Mutations in an antibody Fv directed at a RelE/ParE family toxin

The binder, an antibody Fv, covers a surface of helices and strands on a bacterial type II toxin-antitoxin system RelE/ParE family toxin. Lysines and arginines surround a hydrophobic patch there. All structures and binding effects described here are computed, not measured.

Target sequence: MYEIKIKPSALKEFKKLSDDIKGQIRSKVEQLREEPRHSGVSKLTGRNDVYRMRAGIYGVLFQVDDDEHIVRILSVRKRNKAYK

Starting design: VH: QVQLKQSGPGLVQPSQSLSITCTVSGFSSSNSDVHWVRQSPGKGLEWLGVILSGGFAFYNTPFTSRLSINKDNSKSQVFFKMNSLQSNDTAIYYCARDYADDVWALQYWGQGTLVTVSA VL: DILLTQSPVILSVSPGERVSFSCRASQSVSNYLHWYQQRTNGSPRLLIKYSTQSVSGIPSRFSGSGSGTDFTLSINSVESEDIADYYCQQVYETPLTFGAGTKLELK

Predicted starting complex, target first:
């Protein structure tokens, strides 16, 4: 199983969310302990082992370190950015 | 004013479980995280884990198999349970919490619970 | 895990002197480093957050500096009530870690 770690910037974003949204993100993040690369996850082009998944209206960006069995949560942001 | 009050037994037999309750008062916000830290002569201050306001918990790696942190928001209580205690788990155990928007700057600390694991 | 090395182990100074405490991280923690004071038989007390930021209720003689890997806590003019142990803590990544502390004594 993978250990979940969180970066300070992602923690700040997470702390501002309602408890309902925190619960949705928690549910999705817990799935990463067993399988960080399940079908609901997409890899970011040009970033070493960095992935994105959806949790409701939010996108969760994370890095996978297979050698240490760590998933690092990098950001939590609303995913409905217009182009750019 | 924010206060953290700890309760739980002080003497524990080897291989038994430790339970400590941290009761938080004087705070209306549910956005703060509650941490557990122990202090011993051999290892100094050691972070054990945190439970976030949303109920998500992070544990220090050596404790993941035997530590659980849970909360009851209706009673403003956080529960610390650690199994399979050994003599080297003898320490003062603290609960502590950050201020709502700070990244884990532990502004509020409980009084500490001295836990002695008999030989 | 991120190791924090505090030096020296013991600082002995006269009242009124300026004193500095060193904390070095094994990797960059940006400004995600906090300082604590612990008096005998007391719980830790937050002094400085995010390396340099003051905390309400803490005397202005306490200040902090540094970022990345090298951090300093300073007391401009030491008072007898400042006799305590002083700890740095990183919050850049779990597990959170503390330094081993520096003991402040008065001569």
């Amino acid at each position: 199983m993978y250990e979940i770690k969180i970066k300070p910037s992602a923690l700040k974003e997470f702390k501002k969310l309602s408890d309902d949204i925190k619960g949705q993100i928690r549910s999705k993040v817990e799935q990463l302990r067993e399988e960080p690369r399940h079908s609901g996850v997409s890899k970011l082009t040009g970033r070493n082992d960095v992935y994105r998944m959806r949790a409701g209206i939010y996108g969760v960006l994370f890095q996978v370190d297979d050698d240490e069995h760590i998933v690092r949560i990098l950001s939590v942001r609303k995913r409905n950015k217009a182009y750019k | 004013q924010v206060q953290l009050k700890q309760s739980g037994p002080g003497l524990v037999q080897p291989s038994q479980s430790l339970s400590i309750t941290c009761t938080v008062s004087g705070f209306s916000s549910s956005n703060s995280d509650v941490h557990w830290v122990r202090q011993s002569p051999g290892k100094g201050l050691e972070w054990l884990g945190v439970i976030l306001s949303g109920g998500f918990a992070f544990y220090n790696t050596p404790f993941t198999s035997r530590l659980s942190i849970n909360k009851d928001n209706s009673k403003s209580q956080v529960f610390f349970k650690m199994n399979s205690l050994q003599s080297n788990d003898t320490a003062i155990y603290y609960c502590a919490r950050d201020y709502a928007d700070d990244v884990w700057a532990l502004q509020y600390w409980g009084q500490g619970t001295l836990v002695t694991v008999s030989a | 895990d991120i190791l924090l090395t505090q030096s020296p182990v013991i600082l002995s100074v006269s009242p009124g002197e300026r004193v500095s405490f060193s904390c070095r991280a094994s990797q960059s923690v940006s400004n995600y480093l906090h300082w604590y004071q612990q008096r005998t038989n007391g719980s830790p007390r937050l002094l400085i957050k995010y390396s340099t930021q003051s905390v309400s209720g803490i005397p202005s003689r306490f200040s902090g500096s540094g970022s990345g890997t090298d951090f300093t806590l300073s007391i401009n003019s030491v008072e007898s009530e400042d006799i305590a142990d002083y700890y740095c803590q990183q919050v850049y990544e779990t597990p959170l870690t503390f330094g081993a502390g520096t003991k402040l004594e008065l001569k």

H: and L: mark the binder's heavy and light chains, each numbered sequentially; residues without a prefix belong to the target.

The first variant, H:S30D/H:G54V, changes a CDR-H1 serine that grazes Asp19 and a CDR-H2 glycine at the fringe of Lys22 and Arg26. Computed binding is essentially unchanged, so the starting design is kept. H:Val54 packs against Asp19 and Lys22 and makes a backbone hydrogen bond to Arg26, but H:Asp30 brings a like charge near Asp19. The effects may cancel.

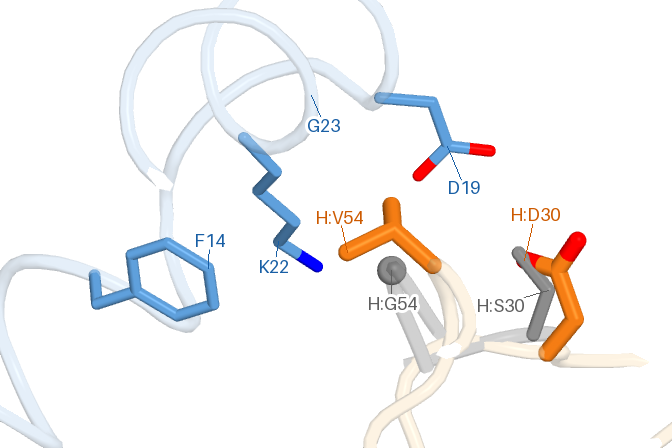
H:G54V/H:S30D near Phe14, Asp19, Lys22 and Gly23, with old side chains gray, new ones orange and target residues blue. Only one of the repeated predictions is pictured each time, with dashes for its possible hydrogen bonds; only those that persist from model to model count as bonds in the text.

H:D98F replaces a CDR-H3 aspartate that forms a salt bridge with Lys15. The variant is predicted to bind more weakly and is dropped. Its placement on the target is uncertain, but phenylalanine cannot supply the lost charge, which is a likely cause.

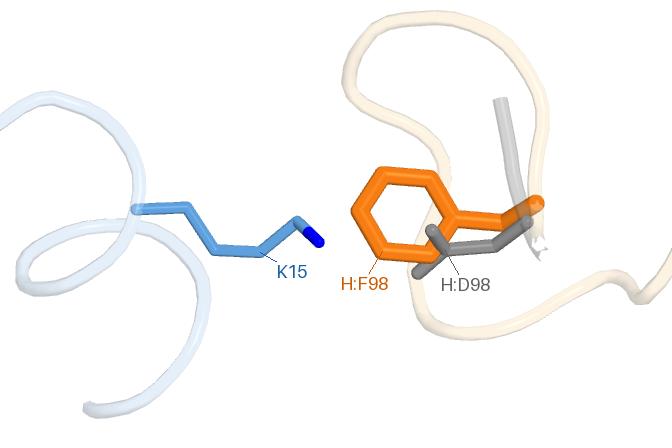
H:D98F beside Lys15, overlaid on the earlier design's pose.

L:Y32F/L:P95N alters a CDR-L1 tyrosine resting on Pro8 and a CDR-L3 proline just reaching Lys5. It performs about as well in silico as the starting design, which stays. L:Phe32 keeps Pro8 and adds Lys12, L:Asn95 remains peripheral, and H:Ala100 loses its backbone hydrogen bond to Lys15. The tyrosine hydroxyl appears dispensable.

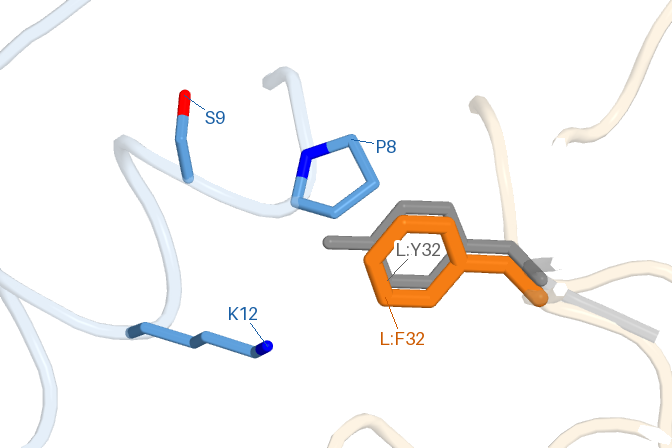
L:Y32F with Pro8, Ser9 and Lys12.

L:E93R reverses the charge of a CDR-L3 glutamate that lies against Lys5 and pairs with Arg72. Computed binding goes down sharply, and the mutation is discarded. No reliable complex emerges; an arginine here would probably be repelled by these basic neighbors.

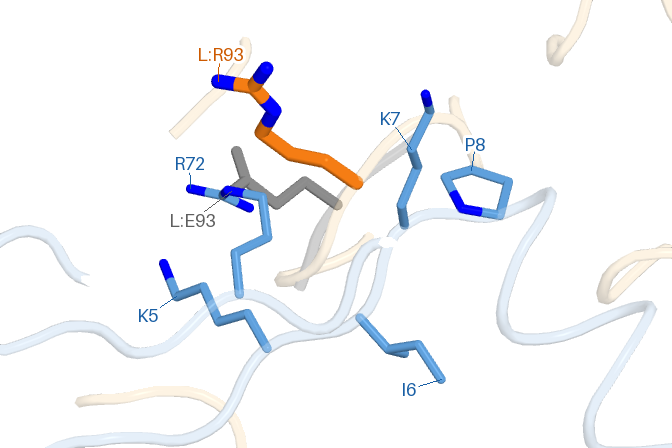
L:E93R with Lys5, Ile6, Lys7, Pro8 and Arg72.

H:Y59F/L:Y92L changes two lightly engaged tyrosines, one in CDR-H2 near Glu3 and one in CDR-L3 near Ile6, Lys7 and Pro8. The pair outperforms the starting design in silico and becomes the best design so far. H:Phe59 stays marginal, while L:Leu92 packs on Pro8. H:Val103 also gains Pro8, and H:Phe56 gains Ile4. Closer nonpolar packing may explain the improvement, though neither mutation can be credited alone.

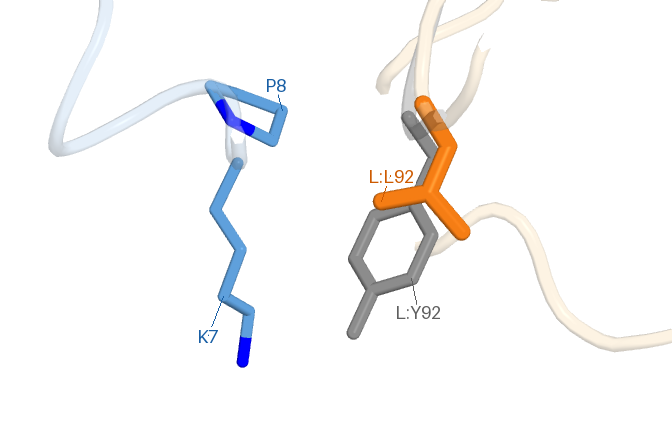
L:Y92L with Lys7 and Pro8.

H:F56Y/H:D98E adds a hydroxyl to the CDR-H2 ring lying against Ile4, Arg26, Val29 and Glu30, and lengthens the acid paired with Lys15. This variant is predicted to bind much more weakly and is set aside. Its binding mode is unresolved. The hydroxyl may suit a partly nonpolar pocket poorly, or the salt bridge may need aspartate's shorter reach.

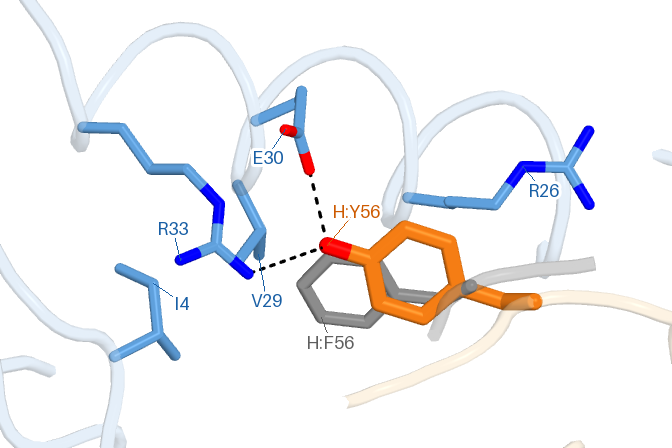
H:F56Y with Ile4, Arg26, Val29, Glu30 and Arg33.

H:D98W/H:A100E changes CDR-H3 residues that hold Lys15, the aspartate by its charge and the alanine by a backbone hydrogen bond. It underperforms severely in silico and is not kept. The model gives no dependable arrangement. A nearby glutamate apparently does not make up for replacing H:Asp98 with a bulky ring, and could itself disturb the loop.

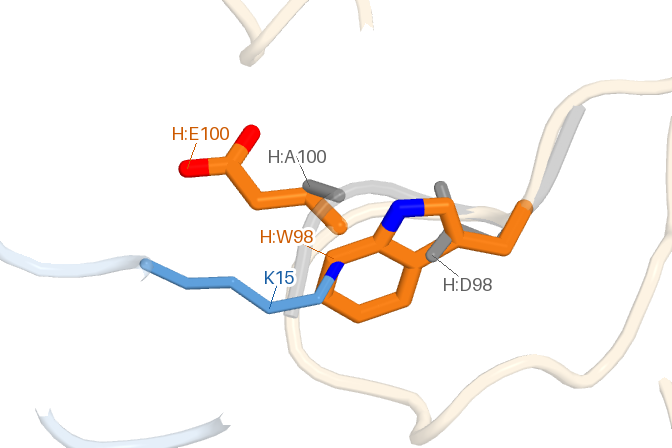
H:D98W/H:A100E beside Lys15, overlaid on the earlier design's pose.

H:W104V/L:E93D shrinks a CDR-H3 tryptophan packed on Leu11 and shortens the glutamate that now bridges Lys5 and Arg72. Computed binding holds roughly level, leaving the best design so far in place. H:Val104 only skims Pro8 and Leu11, and L:Asp93 retains just the Arg72 bridge. H:Asp33 loses its salt bridge to Lys15, but H:Val50 packs on Leu11 and H:Ser53 hydrogen-bonds to Asp19, perhaps compensating.

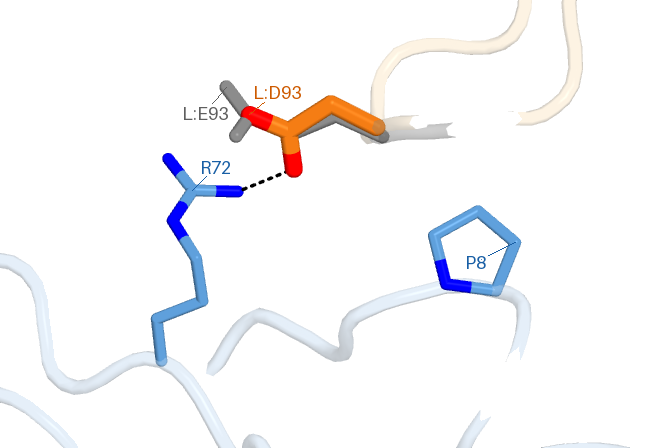
L:E93D with Pro8 and Arg72, the old binder overlaid on the new pose.

H:L52R/H:F58Y mutates a CDR-H2 leucine seated on Leu11 and Phe14 and a phenylalanine against Ile6. Computed binding goes down steeply, and neither mutation is retained. The complex cannot be modelled with confidence. Burying arginine in the hydrophobic patch of a basic surface is plausibly costly, although the added hydroxyl may contribute.

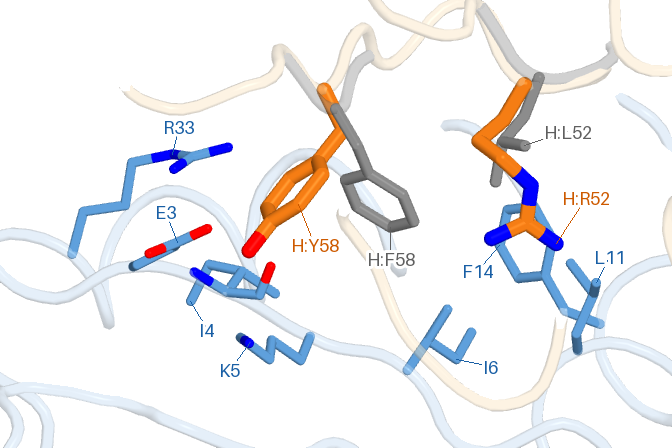
H:L52R/H:F58Y with Glu3, Ile4, Lys5, Ile6, Leu11, Phe14 and Arg33, overlaid on the earlier design's pose.

H:F59T removes a ring that only brushes Glu3. The variant underperforms the best design so far in silico, so H:Phe59 stays. Threonine makes the same faint contact, and the interface does not explain the loss.

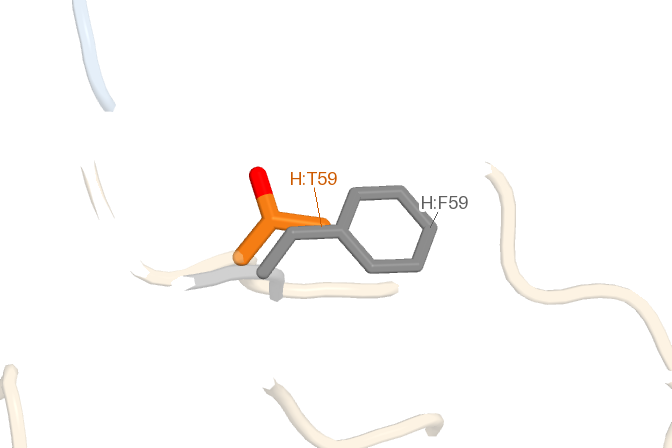
H:F59T, with no target residue close enough to be drawn.

H:D101W replaces a CDR-H3 aspartate at the edge of Lys12. It is predicted to bind more weakly and is not adopted. The tryptophan does pack against Lys15 and Lys16, but among these lysines a negative charge may be worth more than added contact area.

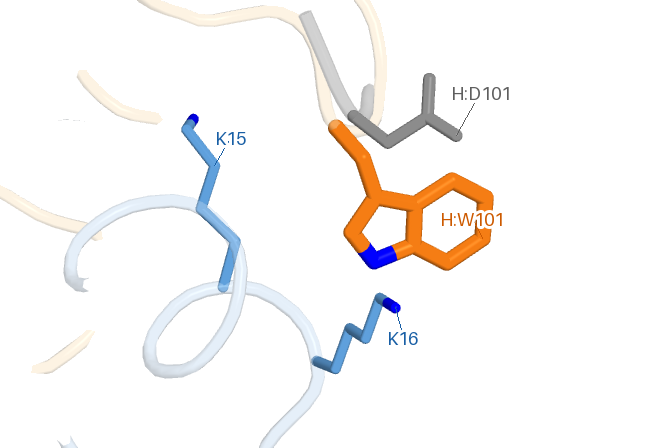
H:D101W with Lys15 and Lys16.

L:T94Y enlarges a CDR-L3 residue whose backbone hydrogen-bonds to Lys5. Computed binding goes down by a wide margin, and threonine is kept. With no trustworthy pose, the cause is uncertain; the ring may crowd the target strand and prevent the close approach this bond requires.

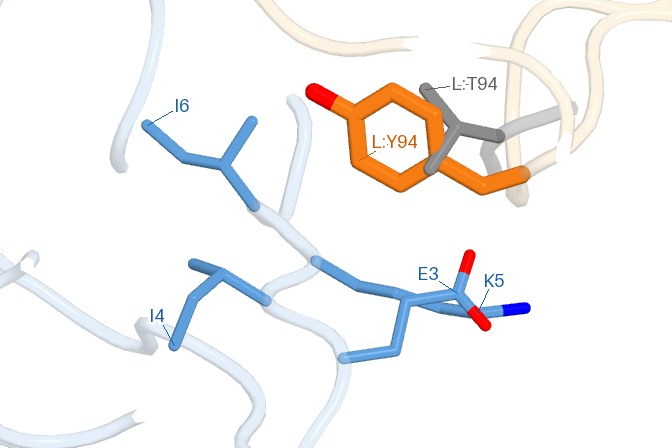
L:T94Y with Glu3, Ile4, Lys5 and Ile6, overlaid on the earlier design's pose.

H:F56E/L:L92F puts an acid in place of the ring against Ile4, Arg26, Val29 and Glu30, and enlarges the leucine on Pro8. The pair underperforms in silico and is abandoned. The binder shifts: H:Glu56 lies on Phe14 and bridges to Lys22 but sits near the like-charged Asp19, while L:Phe92 moves to Lys7. H:Asp33 gains a bridge to Lys12, but H:Leu52 loses Leu11, H:Ser53 its bond to Lys22 and H:Asp98 its bridge to Lys15. The new pairings seem not to repay those losses.

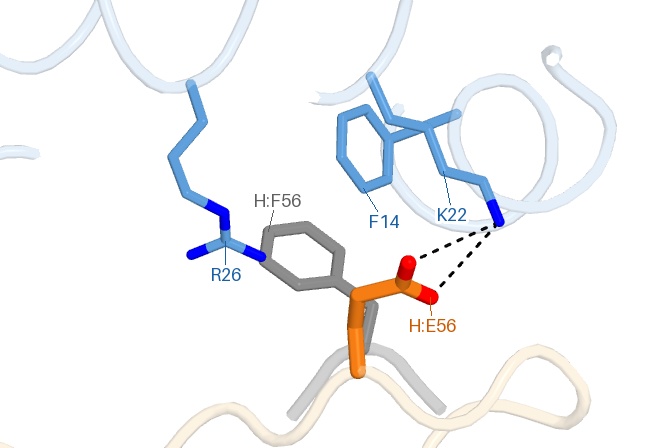
H:F56E with Phe14, Lys22 and Arg26, the old binder overlaid on the new pose.

H:S53A/H:D102E removes a CDR-H2 hydroxyl bonded to Lys22 and lengthens a CDR-H3 aspartate whose backbone bonds to Lys15. The variant is predicted to bind far more weakly and goes no further. H:Glu102 preserves the backbone bond, whereas H:Ala53 scarcely reaches Lys22. The missing hydroxyl is the more visible suspect, but it is not tested alone.

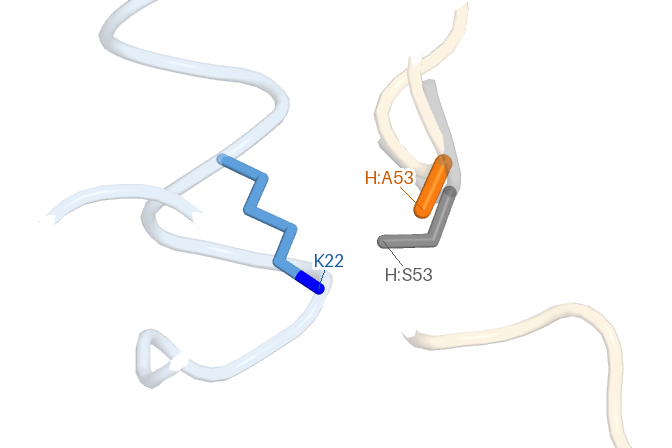
H:S53A with Lys22.

H:F58I/L:E93D replaces the ring on Ile6 and again shortens the acid bridging Lys5 and Arg72. Computed binding goes up, making this the best design so far. L:Asp93 bridges to Lys5 and Arg72, while H:Ile58 only lightly meets Ile4 and Ile6. H:Phe56 trades Ile4 and Glu30 for Phe14, and H:Asp102 loses its backbone bond to Lys15. The smaller residue may let CDR-H2 settle differently, but the contacts offer no clear explanation. L:E93D earlier brought no net gain alongside H:W104V, so its own contribution is unknown.

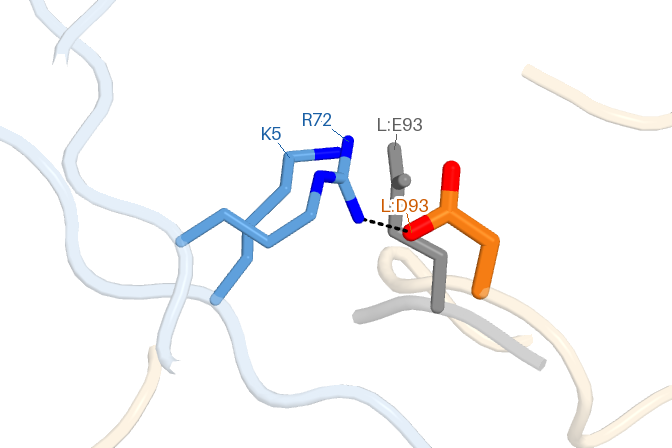
L:E93D with Lys5 and Arg72.

H:F56L trims the side chain now packed against Phe14, Arg26 and Val29. This variant is predicted to bind more tightly and is carried forward. Leucine keeps Arg26 and Val29 but gives up Phe14, and H:Asn31 loses a hydrogen bond to Lys22. Added contact therefore does not explain the gain; a compact nonpolar side chain may simply fit this helix better.

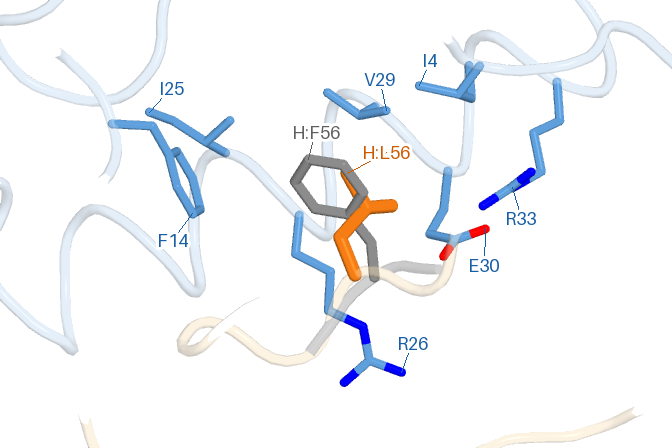
H:F56L with Ile4, Phe14, Ile25, Arg26, Val29, Glu30 and Arg33.

The best design overall carries H:F56L/H:F58I/H:Y59F/L:Y92L/L:E93D. It is predicted to bind much more tightly than the starting design, with a confidently modelled interface.

Final design: VH: QVQLKQSGPGLVQPSQSLSITCTVSGFSSSNSDVHWVRQSPGKGLEWLGVILSGGLAIFNTPFTSRLSINKDNSKSQVFFKMNSLQSNDTAIYYCARDYADDVWALQYWGQGTLVTVSA VL: DILLTQSPVILSVSPGERVSFSCRASQSVSNYLHWYQQRTNGSPRLLIKYSTQSVSGIPSRFSGSGSGTDFTLSINSVESEDIADYYCQQVLDTPLTFGAGTKLELK

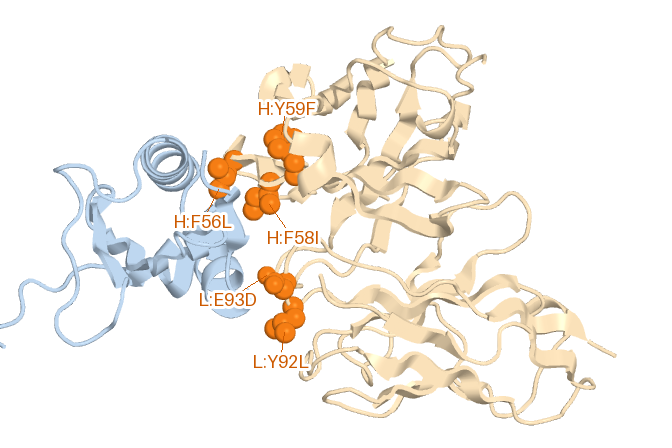
The whole final complex, with the target pale blue, the binder pale orange and side chains that differ from the start as orange spheres.

The predictions favor a binder with a nonpolar center and acids facing the target's basic residues. H:Leu52, H:Val103 and H:Trp104 cover the patch formed by Ile6, Pro8, Leu11 and Phe14, although the tryptophan can give way to valine alongside L:E93D. L:Tyr32 and L:Leu92 also rest on Pro8. Leucine is favored at H:56 against Arg26 and Val29, and phenylalanine over threonine at H:59.

Around this center, H:Asp33 and H:Asp98 pair with Lys15, an acid at L:93 pairs with Lys5 and Arg72, and aspartate is preferred to tryptophan at H:101. Hydroxyls on H:Ser53 and framework H:Thr61 bond to Lys22 and Glu3, while the backbones of H:Ala57, H:Ala100 and L:Thr94 bond to Arg33, Lys15 and Lys5, respectively. The predictions disfavor a positive charge at L:93 and aromatic rings at H:98, H:101 or L:94. Less certainly, because these mutations come in pairs, they also argue against charge at H:52 or H:56, lengthening H:Asp98 and removing the H:Ser53 hydroxyl.